# Designing a nanobody against an EthD family reductase

The target was an EthD family reductase from Alphaproteobacteria.

Target sequence: MIVVSVSYPNDPATRFDEAYYLQTHIPMVKQRWSGMGLQSVQVLRGLGTPDGGPAPMRITALLAWDSTEALGRAVEAHGAEIFGDIPNFTDGRPVMQVSEPAG

Starting nanobody, numbered sequentially along its chain: QVQLVESGGGSVQAGGSLRLSCAASGNISSLNIMGWFRQGPGKEREGVASISIKSGTTYYTDSVKGRFTISQDNAKNTIYLQMNSLKPEDTAMYFCAGITFTLTGPHPSNFPIYWGRGTQVTVSS

Predicted structure:
């Protein structure tokens, strides 16, 4: 199992349409990829830092996948559509990372 | 560290054609998807067409299906957008975009969408 994190920095100069993201983009991701080794999608809204400051990331999505090979096949099949949808909810630049459970 | 350079924009009358090119350079071994996006006057940027580099699979937004064709030349690391039957509504700044995806281990991966500077397309009625 691997986890892809997709975080959108909390930059007030960028637009982020959370309603579109949750109601359209994320359902499309699930619909296109759930049969291709996507195990789960969890979306986290940033609340802040422990010291009371603003959250560095406004939204973080965690996508659990069977394997890096499954992720690769999924991106080949539907990546153009899914990544092409990003301008419909944000002009910000997501920070993405592929991780594996380590403990 | 991917550079994307668009060319081929210009002015054309309605019904005409244009071909856009986007050449990719830099650390392009991890490019997975390239595509065209556009932003018209007073509008948000929207996806137009995209292509998976490895498989050649394409996607088109509904408003351009049948009129626009995306293609690639792997030897030149270049994608093209053939735009036929152009309408005034197609007037926009057209941006090339590239999406990298690496699965290599210890390096923290930023998988940004890389953007070109854009090329203006103007369709007069």

All structures and outcomes described here were computed with a structural model, and none has been verified by experiment.

## Trial 1: I99F + S109T

I99F + S109T was predicted to leave binding about the same. In the binder's CDR3 loop, I99 had rested against target F83, and the larger phenylalanine also reached target A80 and G84. Binder position 109 only grazed target M96 with either side chain. The broader contact brought no evident benefit, and the starting design was kept.

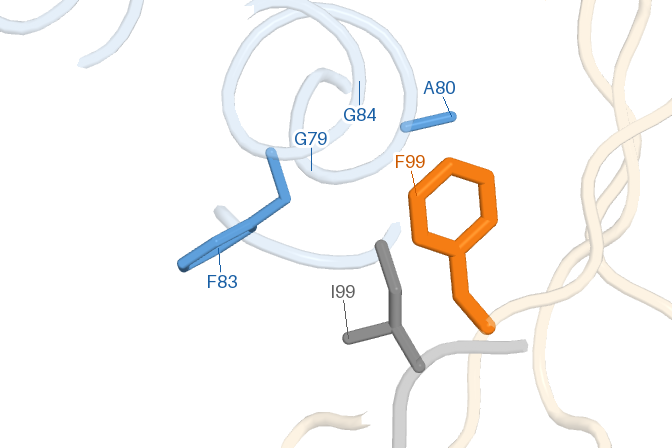
I99F beside target G79, A80, F83 and G84, with the old side chain in gray, the new one in orange and target residues in blue. Each close-up shows one of several predicted models, with close polar atoms joined by dashes; only those that persist from model to model count as bonds in the text.

## Trial 2: I99L

I99L alone made little difference to predicted binding. Leucine kept the contact with target F83 and added target G79, while a shift in pose brought binder F111 against F83 too. Position 99 seemed to tolerate several hydrophobic shapes in this setting. The change was not retained.

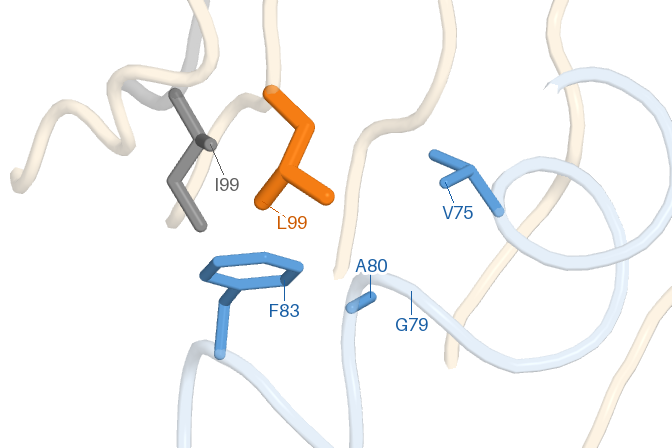
I99L near target V75, G79, A80 and F83.

## Trial 3: T57Y + S109W + I113L

Together, T57Y + S109W + I113L were predicted to impair binding. In CDR3, W109 lay against target V98 and L113 against target F83, where the old residues had only brushed the target. In CDR2, Y57 still made little contact with target A77. The binder shifted, but these contacts did not explain the decline. The starting design remained the best so far.

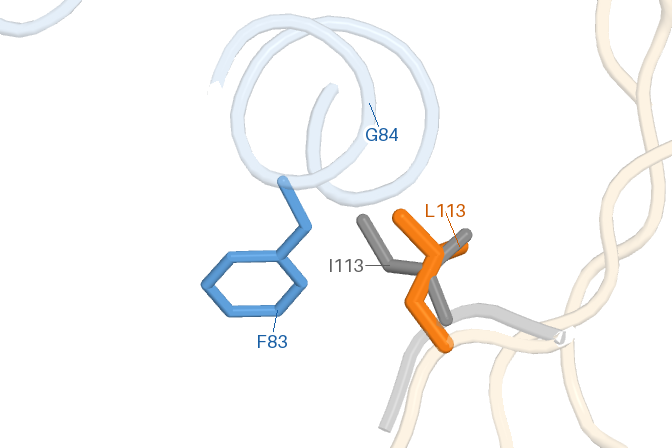
I113L beside target F83 and G84, with the old binder laid onto the new pose.

## Trial 4: F101L + P112D

F101L + P112D was predicted to improve binding. Both changes lay in CDR3. Binder P112 had made no consistent contact, whereas the negatively charged aspartate formed a salt bridge with R93 in a target loop. The smaller L101 kept its contact with target V75 but gave up target L71, and binder F111 settled against target F83 as the pose moved.

The new charge pair was a plausible source of the gain, although neither change was tested alone. Both were carried forward.

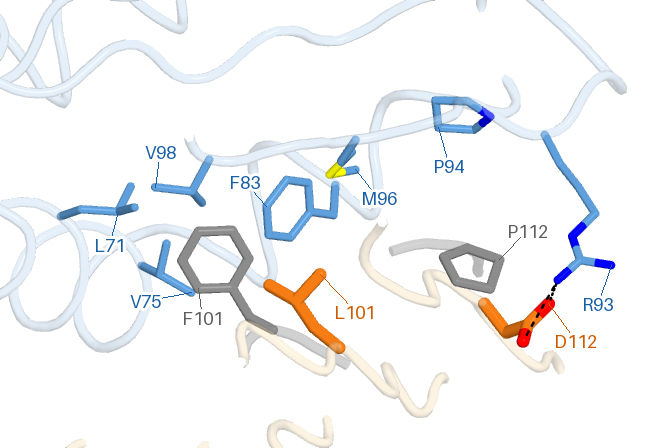
F101L + P112D among target residues including L71, V75, F83 and R93.

## Trial 5: S50N

The single CDR2 change S50N was predicted to impair binding relative to the best design so far. Asparagine pressed against target A80, which serine now only skimmed. However, hydrogen bonds from binder S55, Y59 and the R45 backbone to target E76, E81 and N88, respectively, disappeared. The longer side chain may have fitted poorly against the target helix and disturbed these bonds. Serine was kept.

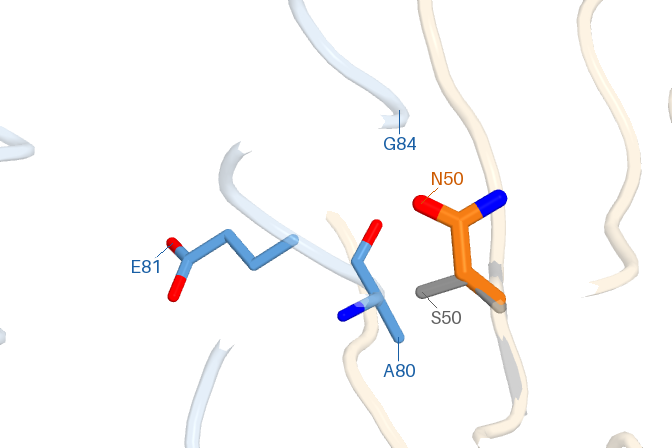
S50N near target A80, E81 and G84, with the old binder superimposed on the new pose.

## Trial 6: S50T + S55N + S109P

Predicted binding improved with S50T + S55N + S109P. In CDR2, T50 turned a marginal contact into a hydrogen bond to the backbone of target A80. Binder N55 bonded to the backbone of target E76, the residue with which S55 had also made a hydrogen bond. In CDR3, P109 exchanged serine's backbone hydrogen bond with target M96 for packing against target M96 and Q97. The pose shifted, and binder K54 gained a salt bridge with target E76.

Threonine keeps a hydroxyl close to the main chain, and proline may have stiffened CDR3 beside the target strand, but their contributions could not be separated. All three changes were retained.

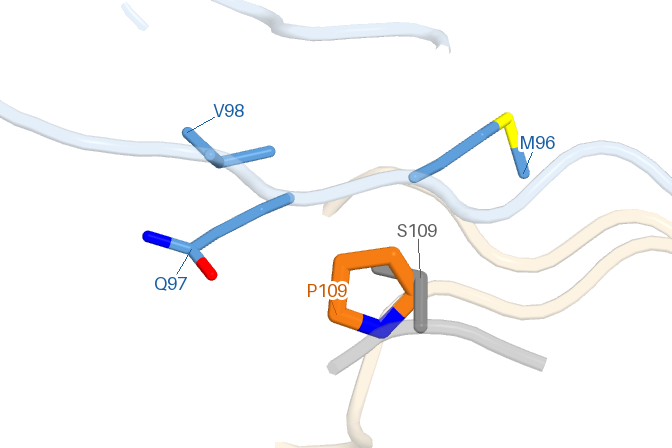
S109P alongside target M96, Q97 and V98.

## Trial 7: F111P

F111P was predicted to impair binding severely. The aromatic ring of binder F111 had contacted target F83, I86 and P94, whereas proline sat against target M96 and Q97. As the pose moved, binder L101 and L103 lost their hold on M96. Removing the ring probably left hydrophobic space that the neighboring residues filled poorly. The change was discarded.

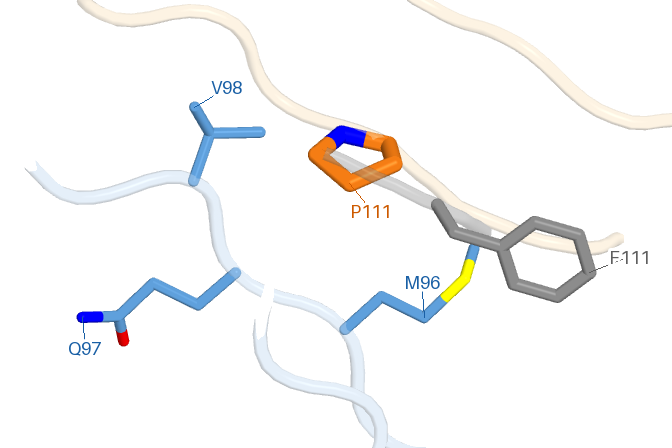
F111P beside target M96, Q97 and V98, with the old binder laid onto the new pose.

## Trial 8: T50S + P109D

With T50S + P109D, binding was predicted to be greatly impaired. Binder S50 still touched target A80 but lacked threonine's hydrogen bond to its backbone. Binder D109 made no lasting contact where proline had met target M96 and Q97, and binder L101 and L103 also left M96. A charged side chain may have suited this largely nonpolar patch poorly, though either change could have contributed. Neither was kept.

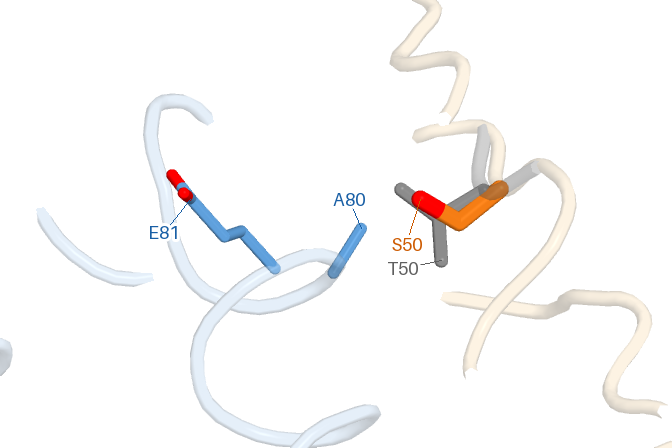
T50S near target A80 and E81, with the old binder overlaid on the new pose.

## Trial 9: S52R + Y59V

The CDR2 pair S52R + Y59V was predicted to impair binding sharply. Binder S52 had lightly touched target A80, while arginine formed a salt bridge with target E76. Binder V59 remained against target E81, as tyrosine had. Meanwhile, binder N55 lost its hydrogen bond to the E76 backbone. Arginine may have displaced that neighbor, or valine may have covered too little surface. The pair was rejected despite its new salt bridge.

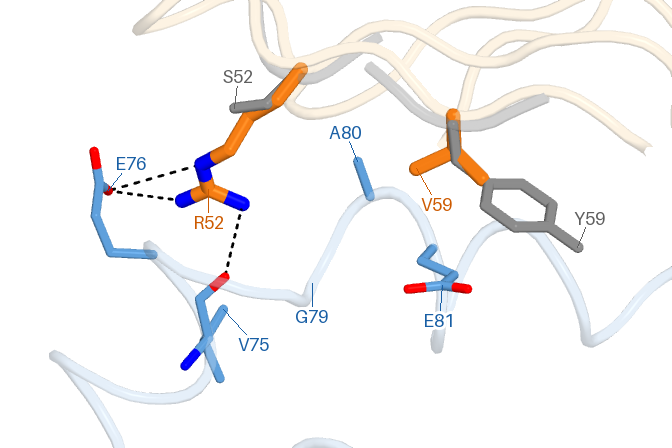
S52R + Y59V facing target V75, E76, G79, A80 and E81.

## Trial 10: I51L + K54N + N55R

A large impairment of binding was predicted for I51L + K54N + N55R. Binder position 51 stayed at the margin of target A80, but N54 lost lysine's salt bridge with target E76. Binder R55 leaned on E76 without reproducing asparagine's hydrogen bond to its backbone. Moving the positive charge one place along CDR2 apparently failed to replace these specific interactions. The best design so far stood.

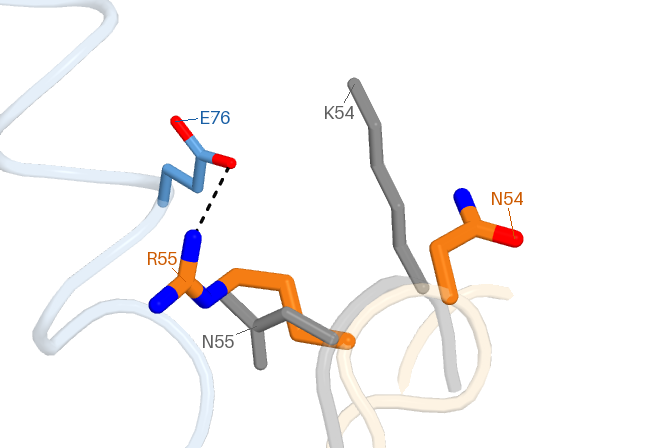
K54N + N55R next to target E76.

## Trial 11: T50V + L103F + D112N

T50V + L103F + D112N was predicted to impair binding. Valine resembles threonine in shape but has no hydroxyl, and binder position 50 lost its hydrogen bond to target A80. Neutral N112 held target R93 through a hydrogen bond in place of the salt bridge. Binder F103 stayed on target L71 and traded target M96 for V75 and V98. The weakened polar interactions offered a likely explanation, although the bulkier ring could also have mattered. All three changes were dropped.

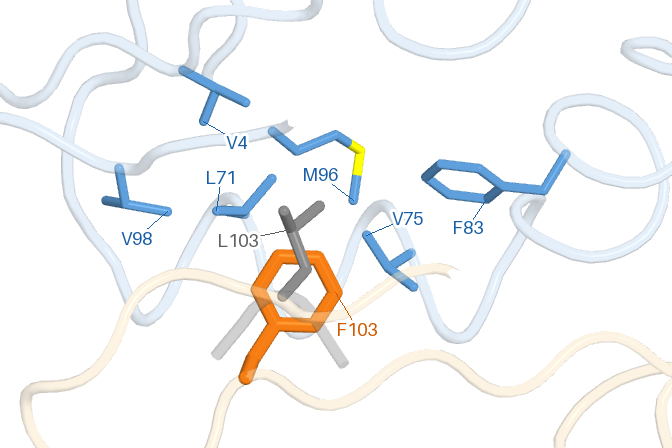
L103F among target V4, L71, V75, F83, M96 and V98.

## Trial 12: T50S + D112K

T50S + D112K strongly impaired predicted binding. Binder S50 lacked threonine's hydrogen bond to target A80, and K112 put a positive charge near target R93, removing the salt bridge. The pose shifted, and the salt bridge between binder K54 and target E76 also broke. Charge repulsion could have added to the cost of the lost bonds. Binder T50 and D112 stayed in place.

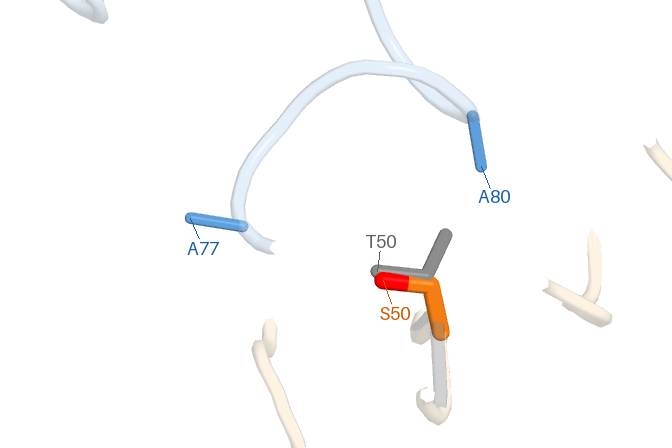
T50S near target A77 and A80, with the old binder superimposed on the new pose.

## Trial 13: T57I

On its own, T57I was predicted to improve binding. Threonine at this CDR2 position had only brushed target E76, A77 and A80, whereas isoleucine made a definite contact with A77. A moderately sized nonpolar side chain probably suited the alanine's methyl group, which the larger tyrosine of trial 3 had scarcely engaged. T57I joined the best design so far.

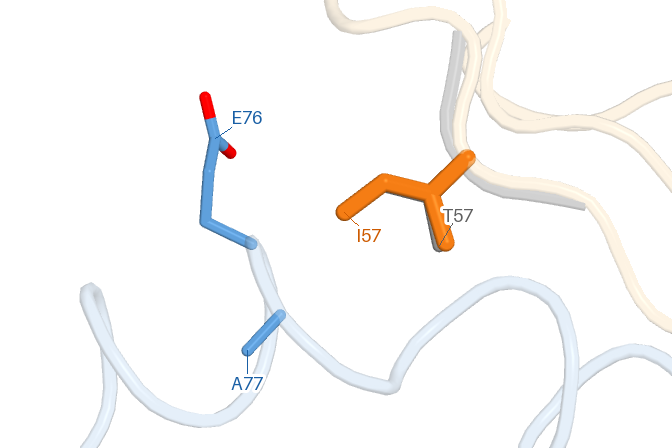
T57I beside target E76 and A77.

## Trial 14: S52T + P109I

S52T + P109I was predicted to impair binding markedly. Binder position 52 remained in slight contact with target A80, while I109 met target V98 instead of M96 and Q97. In the shifted pose, binder I57, L101 and L103 came away from target A77, M96 and F83, respectively. Losing proline's constraint on the loop was one possible cause, but an effect of S52T could not be excluded. Neither change was adopted.

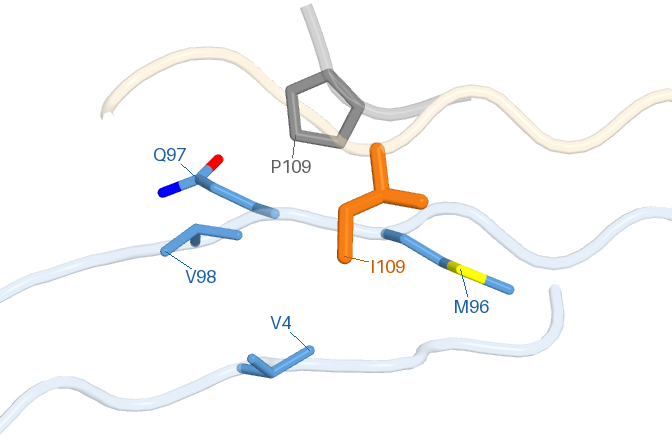
P109I near target V4, M96, Q97 and V98.

## Trial 15: N55T + I99L

For N55T + I99L, the prediction was impaired binding. Binder T55 preserved the hydrogen bond to the backbone of target E76, and L99 made fuller contact with target F83 than isoleucine now did. However, the pose moved, binder L101 left target F83 and M96, and the backbone of binder G47 lost a hydrogen bond to target N88. These losses may have outweighed the local gains. The pair was set aside.

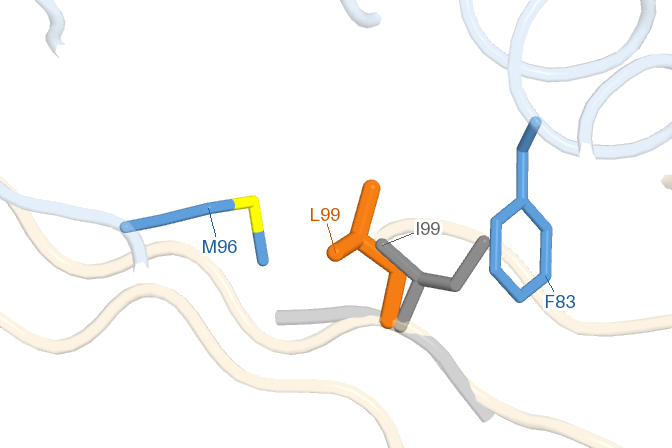
I99L beside target F83 and M96, with the old binder laid onto the new pose.

## Trial 16: F111P

F111P, now made in the design containing I57, was predicted to impair binding severely. As in trial 7, proline lay along the target strand, here at M96, Q97 and V98, giving up the ring's contacts with target F83, I86 and P94. Binder L101 also lost target F83 and M96. New contacts from binder I33 to target G79 and F83 evidently did not compensate, and the best design so far was unchanged.

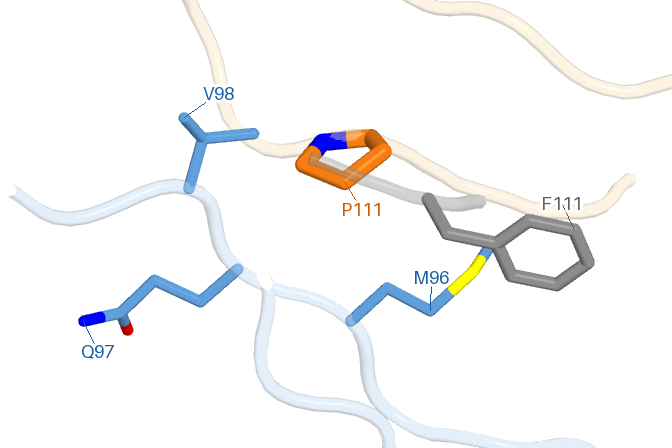
F111P alongside target M96, Q97 and V98, with the old binder overlaid on the new pose.

## Trial 17: I99L + F111P

I99L + F111P was predicted to improve binding. Binder P111 again exchanged the ring's contacts for target M96, Q97 and V98. This time, binder L99 reached both target F83 and M96, where isoleucine had only grazed F83 and G84. Binder L101 still lost those two partners, while I33 in CDR1 gained target V75, G79 and F83.

Only I99L distinguished this design from that of trial 16, so leucine turned a large predicted loss into a gain. Yet it had brought no evident benefit alongside F111 in trials 2 and 15. Its shape probably let it fill space opened by removing the ring, making the two changes dependent on each other. Both were kept.

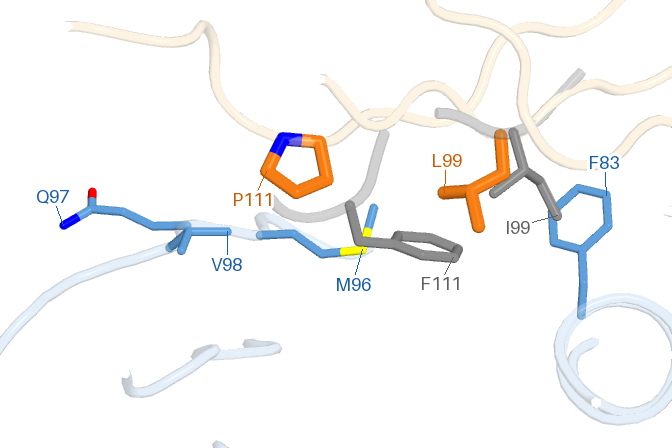
I99L + F111P against target F83, M96, Q97 and V98, with the old binder laid onto the new pose.

## The final design

The best design overall carried S50T + S55N + T57I + I99L + F101L + S109P + F111P + P112D and was predicted to bind far better than the starting nanobody.

Final sequence: QVQLVESGGGSVQAGGSLRLSCAASGNISSLNIMGWFRQGPGKEREGVATISIKNGITYYTDSVKGRFTISQDNAKNTIYLQMNSLKPEDTAMYFCAGLTLTLTGPHPPNPDIYWGRGTQVTVSS

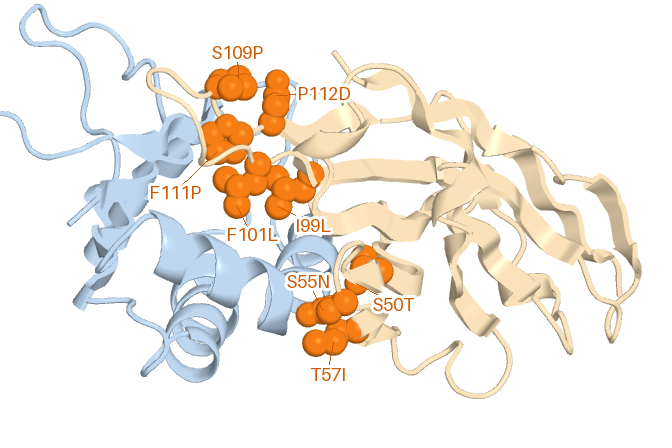
The whole final complex, with the target in pale blue, the binder in pale orange and side chains that differ from the start as orange spheres.

## What this target wants from a binder

The predictions favored nonpolar coverage of target F83 and the strand from M96 to V98. Binder I33, F37, L99 and I113 surrounded F83, while P111 lay along the strand and was favored only together with L99. Leucines at binder positions 101 and 103 covered the helical surface around target L71, and isoleucine at 57 suited target A77.

Around this patch, the favored designs had well-placed polar groups: aspartate at binder position 112 for target R93, threonine at 50 for the backbone of target A80, and binder S52, K54 and N55 around target E76. They also kept binder P109. These preferences came mostly from combined changes and were therefore less certain individually.

The predictions argued against asparagine at binder position 50, proline at 111 without leucine at 99, and combinations that removed the charge of D112, replaced P109 or put arginine at 52 or 55. An added local contact was often not enough when established contacts elsewhere were lost.